# Substitutions in a nanobody designed against small nuclear ribonucleoprotein E

The target was small nuclear ribonucleoprotein E.

Target sequence: MAYKGPAKVQKVMVQPINLIFRYLQNRSRVQVWIYENITTRIEGHIVGFDEYMNLVLDDAEEFNIKTKNRKELGRIMMKGDNITLIQSLDSTNSSG

Starting nanobody, numbered sequentially along the chain: QVKLQESGGGLVQPGGSLRLSCASSVPISSFTFLGWYRQAPGKQRELVAGILRGGTAGYADSVKGRFTISRDDAKNTVFLQMNSLTTEDTAVYYCNALRIRGSRFYEYWGQGTQVTVSS

Computed backbone of the complex, before any changes:
Amino acid sequence: MAYKGPAKVQKVMVQPINLIFRYLQNRSRVQVWIYENITTRIEGHIVGFDEYMNLVLDDAEEFNIKTKNRKELGRIMMKGDNITLIQSLDSTNSSG
Amino acid sequence: QVKLQESGGGLVQPGGSLRLSCASSVPISSFTFLGWYRQAPGKQRELVAGILRGGTAGYADSVKGRFTISRDDAKNTVFLQMNSLTTEDTAVYYCNALRIRGSRFYEYWGQGTQVTVSS
């Protein structure tokens, strides 16, 4: 029987709940990377999340990393299926 | 209208225990997140413990191993068991509930219950 490697989804699932909890706890502003969109990021303060990694952001902005344009979005919800990566803007060390 | 009511606070000696309760006027199964925050004098309100609808719980580093959040959906109540209390745990404790529906987010707070740990 052919050996199958471990599921790649586990890397994402192991980290997100505890990490999101810390962002909520610290009132961190985060940058959220969107699946298959390398130019546009969403930034905001995490104020809620659920077991499916859906994320509620307050004071959210759409940020275009090429043009540096920002568009205010207010309070939004992002579907977990569309999230590739979440980074803190407040606690992130720029050297890292 | 959603109402959250905390109870179980009080005065306790260091090393002691308290159990906080938060009763909801609506089924707690309708909330995506239930949490306990605390605010000590002169400090910002901080998230102490949270529990998702599916039962996954998270804790602030300062309370891990000492505090346990739990929920009883049949009683519409969320609990915070606090053991090995220290004076640093003195604060007003607030119950918090979050509901996500579509693109909307609803947040609810109790009025708070005082916990005082004093030698």

None of these binders was made or assayed, and all structures and outcomes were computed.

## Round 1: S103D

The CDR3 substitution S103D left predicted binding essentially unchanged. It replaced a hydroxyl with a negatively charged carboxylate, but neither version of the nanobody could be placed reliably on the target. The starting design remained the incumbent, the best design so far.

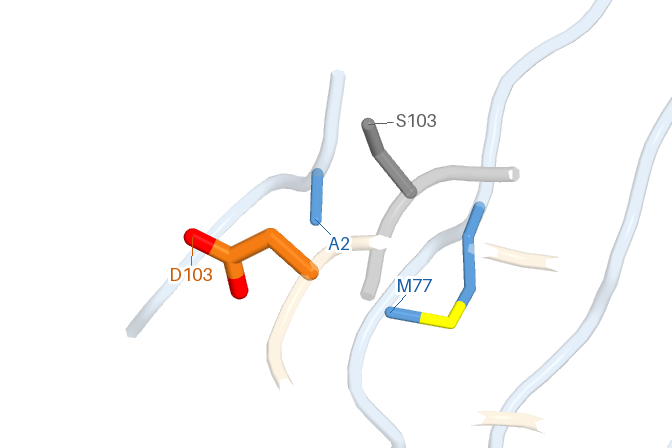
S103D, with the old side chain in gray, the new one in orange, and target Ala2 and Met77 in blue. Each close-up shows one of several predicted models, with close polar atoms joined by dashes; the text goes by what most predictions agree on, which may be fewer bonds.

## Round 2: T32F

In CDR1, T32F was expected to reduce affinity and was discarded. A small polar side chain became a bulky aromatic one, though the binding geometry was too uncertain to establish a clash.

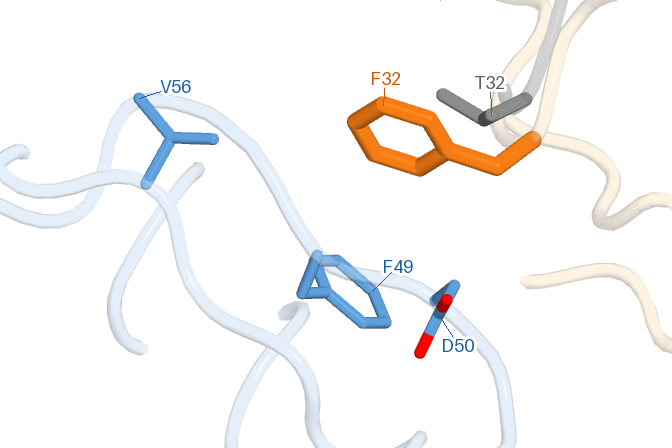
T32F with target Phe49, Asp50 and Val56.

## Round 3: S103F

Predicted binding was reduced by S103F, so the incumbent stood. This CDR3 position tolerated a hydrophobic ring less well than aspartate, and no dependable model of the complex showed why.

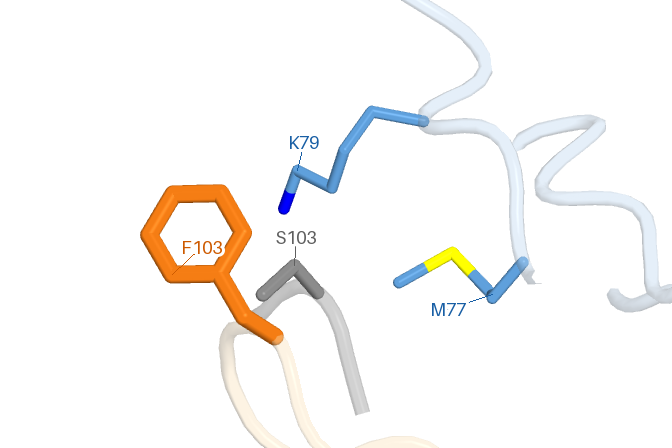
S103F with target Met77 and Lys79, the old binder overlaid on the new pose.

## Round 4: L98M

L98M, in CDR3, made little difference to predicted binding and was not kept. Exchanging branched leucine for flexible methionine preserved hydrophobicity and left the binding mode unresolved.

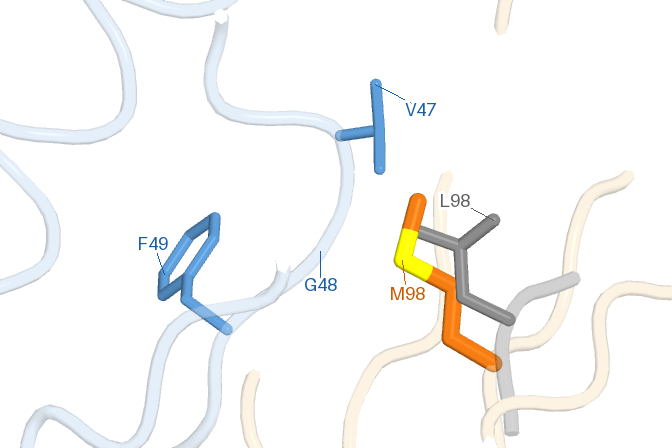
L98M with target Val47, Gly48 and Phe49.

## Round 5: F33Y

The CDR1 substitution F33Y reduced predicted binding and was rejected. An added hydroxyl can be costly to bury, but without a trustworthy pose the cause remained unknown.

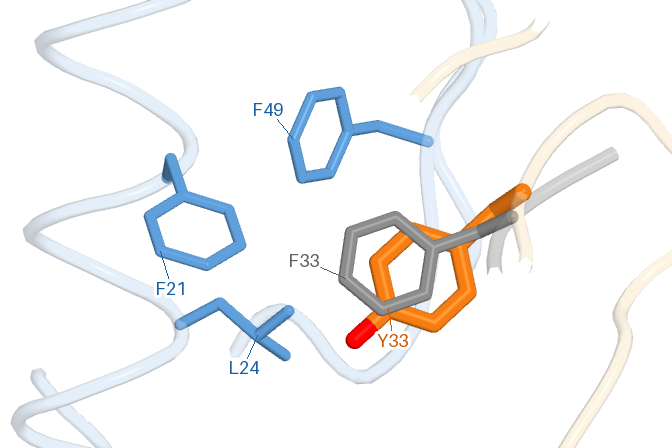
F33Y with target Phe21, Leu24 and Phe49.

## Round 6: S103T

S103T was expected to reduce affinity, and CDR3 kept its serine. Threonine retained the hydroxyl and added a methyl branch near the backbone; there were no reliable contacts to explain the loss.

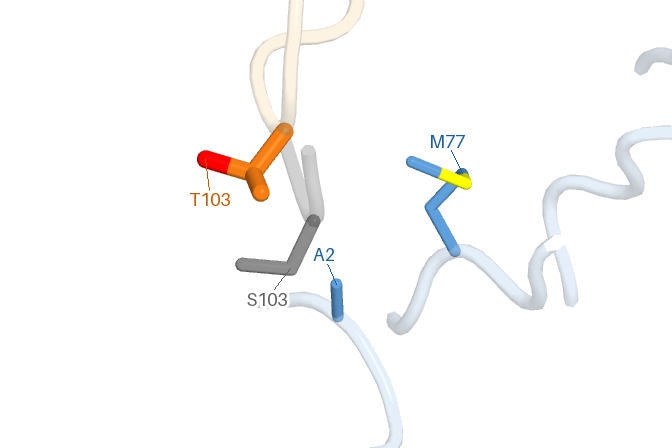
S103T with target Ala2 and Met77.

## Round 7: I100V

With I100V in CDR3, predicted binding was reduced, so isoleucine stayed. Valine offered less hydrophobic surface, although the nanobody's uncertain placement prevented tracing the effect to any contact.

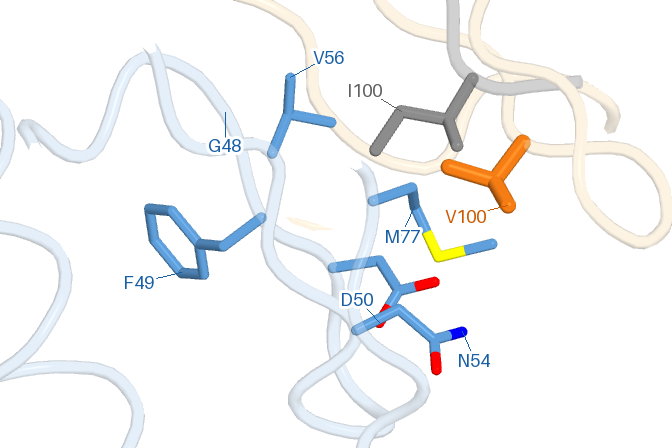
I100V with target Gly48, Phe49, Asp50, Asn54, Val56 and Met77.

## Round 8: G50A

Predicted binding was about the same after G50A, which was not carried forward. Adding a methyl group to CDR2 did not settle how the nanobody sat on the target.

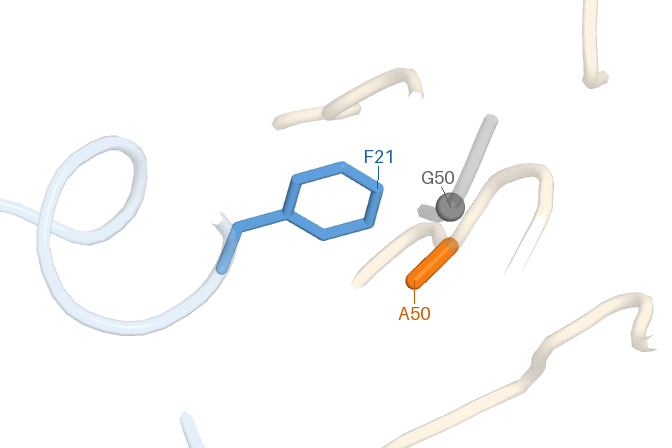
G50A with target Phe21.

## Round 9: F33S

F33S reduced predicted binding, leaving the starting design as the incumbent. Removing this CDR1 ring, like adding a hydroxyl to it, was unfavorable. That suggested a preference for a nonpolar aromatic side chain, though the pose was again indeterminate.

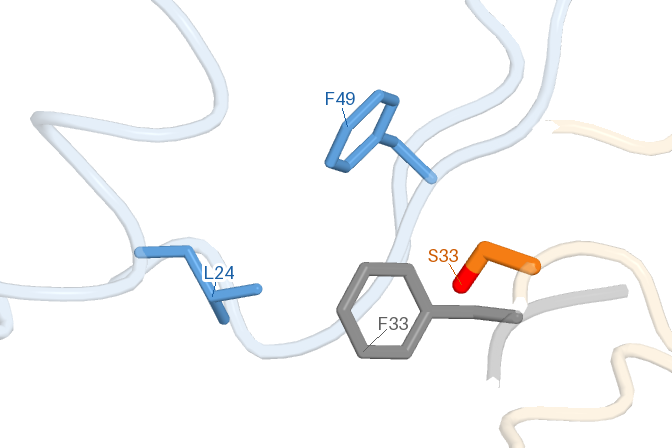
F33S with target Leu24 and Phe49.

## Round 10: G58F

G58F, in CDR2, was expected to enhance affinity, and the variant became the incumbent. With glycine here, the nanobody had lacked a credible orientation. It now had one, in which Phe58 rested against target Ile17, Asn18 and Phe21 on a helix and Phe49 on a strand. The ring probably anchored the complex by covering a largely hydrophobic patch that glycine, having no side chain, could not fill.

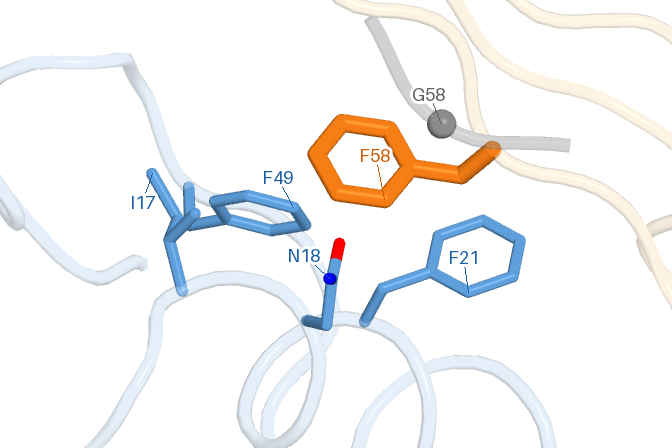
G58F with target Ile17, Asn18, Phe21 and Phe49.

## Round 11: L98V

On the G58F background, L98V left predicted binding roughly unchanged and was not adopted. In CDR3, Leu98 had touched target Gly48 and Val56, whereas the shorter valine made no persistent contact.

Elsewhere, binder Leu47 gained a backbone hydrogen bond to target Gln25, binder Ile100 traded target Asp50 for Val56, and binder Phe105 lost target Ile76 and Met77. Either these changes balanced out or leucine's contacts had contributed little.

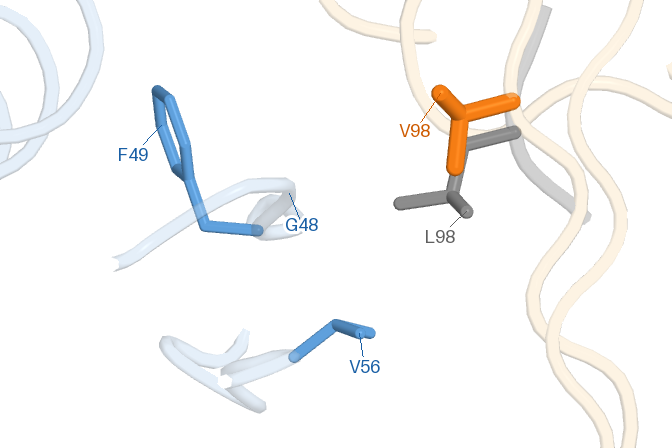
L98V with target Gly48, Phe49 and Val56.

## Round 12: L98K

L98K greatly improved predicted binding and joined G58F in the incumbent. Whereas leucine had met target Gly48 and Val56 on the strands, Lys98 lay against Leu24 on the target helix. Binder Phe33 gained contact with target Phe21, and binder Ile100 moved from target Asp50 to Phe49.

Binder Leu47 again formed its hydrogen bond to target Gln25, and binder Phe105 again left target Ile76 and Met77. Because valine had produced those two changes without benefit, they were unlikely to explain the gain alone. More plausibly, lysine's long hydrocarbon stem reached the helix while neighboring binder residues fitted better against the target's aromatic rings. No salt bridge was seen for Lys98, so any role for its charge remained unexplained.

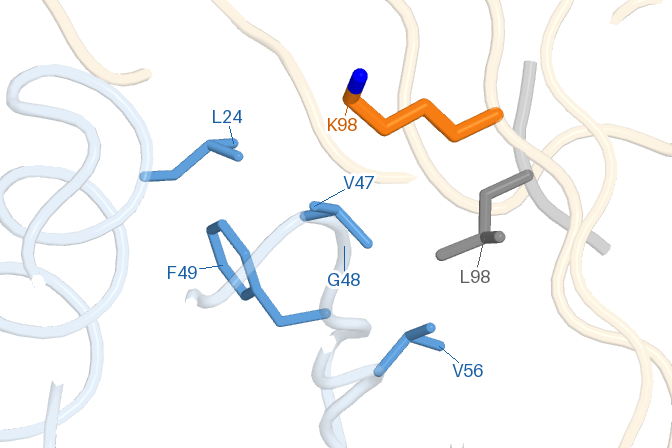
L98K with target Leu24, Val47, Gly48, Phe49 and Val56.

## Round 13: F105I

The CDR3 substitution F105I was expected to reduce affinity and was dropped. Phe105 had spanned target Val47, Gly48, Val56 and Arg75, of which isoleucine retained only the valines. Binder Ile100 picked up target Gly48 and binder Ser103 reached target Ile76, but binder Phe33 lost target Phe21, Leu24 and Phe49. The broad ring at position 105 thus appeared both to cover the strands and to help keep CDR1 seated.

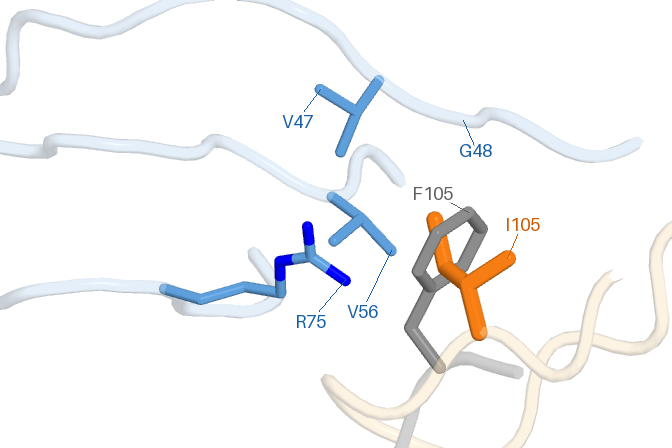
F105I with target Val47, Gly48, Val56 and Arg75.

## Round 14: T32S

Predicted binding was improved by T32S, which was carried forward with G58F and L98K. Threonine and serine both contacted target Asp50 from CDR1, while binder Arg53 gained contact with target Glu51. Removing the methyl group may have let the loops settle closer to these acidic residues. A preference for a small side chain would also fit T32F, although that substitution was made on the starting design.

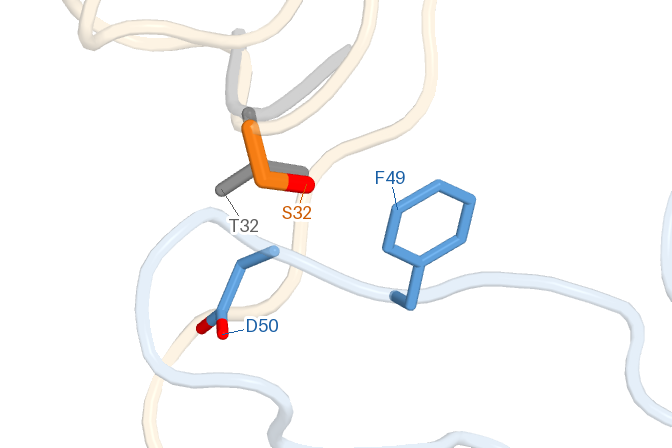
T32S with target Phe49 and Asp50.

## Round 15: A57T

A57T, in CDR2, had no appreciable effect on predicted binding, and the incumbent was retained. Ala57 had made no lasting contact, and threonine only grazed target Asn18. The position seemed too peripheral for this change to matter.

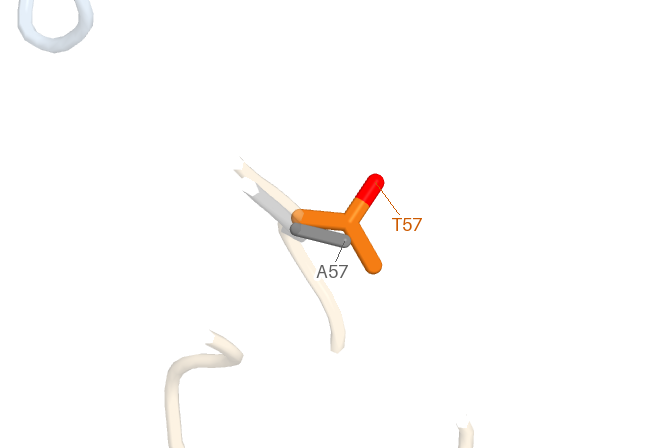
A57T, with no target residue near enough to be drawn.

## Round 16: L52Y

L52Y, also in CDR2, was expected to reduce affinity sharply and was rejected. Leu52 had nestled against target Phe49, Asp50 and Glu51, but with tyrosine the nanobody no longer had a well-defined pose. The larger, rigid ring probably did not fit where leucine had.

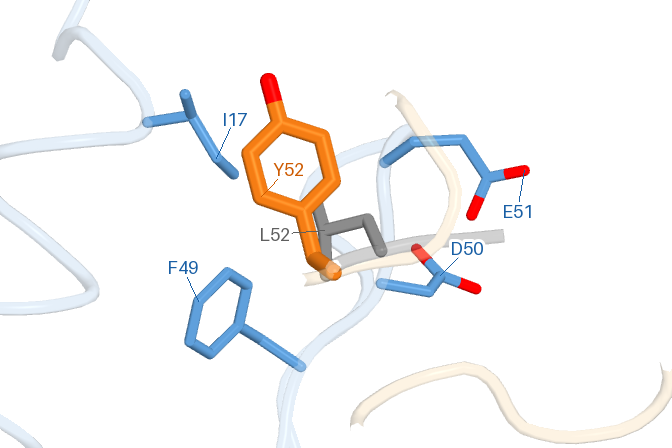
L52Y with target Ile17, Phe49, Asp50 and Glu51.

## The design combining T32S, G58F and L98K

The best design carried T32S, G58F and L98K. Its predicted binding was greatly improved over the starting nanobody, and its interface was modelled with moderate confidence.

Final sequence: QVKLQESGGGLVQPGGSLRLSCASSVPISSFSFLGWYRQAPGKQRELVAGILRGGTAFYADSVKGRFTISRDDAKNTVFLQMNSLTTEDTAVYYCNAKRIRGSRFYEYWGQGTQVTVSS

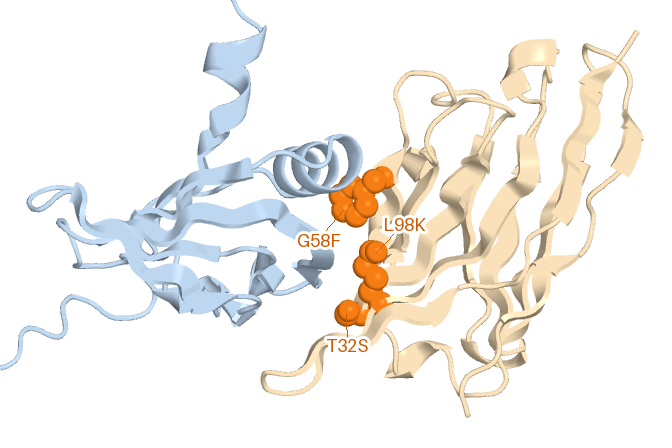
The final complex, with the target in pale blue, the binder in pale orange and the substituted side chains as orange spheres.

The predictions favored a binder that covered the hydrophobic surface between the target's helix and strands, centered on Phe21, Leu24 and Phe49. On the binder, this meant aromatic rings at Phe58 and Phe33, with the long side chain of Lys98 reaching target Leu24. Along the target strands, the preferred binder residues were aliphatic Leu52 and Ile100 and aromatic Phe105.

Polar contacts bordered this core. The binder's small Ser32 met target Asp50, while binder Arg53 and Asp61 formed salt bridges with target Glu51 and Arg22, respectively. Backbone hydrogen bonds joined binder Arg45, Leu47 and Tyr59 to target Arg27, Gln25 and Arg22, in that order, and the framework residue Leu47 also lay against target Phe21 and Leu24. Of these bordering positions, only 32 was varied.

The predictions argued most strongly against tyrosine at binder position 52, and also against replacing the ring at 105 with isoleucine. On the poorly placed starting design, they disfavored phenylalanine at 32, tyrosine or serine at 33, valine at 100, and phenylalanine or threonine at 103. Overall, they favored added reach toward the target's hydrophobic helix face and compact side chains at 32 and 52, beside target Asp50.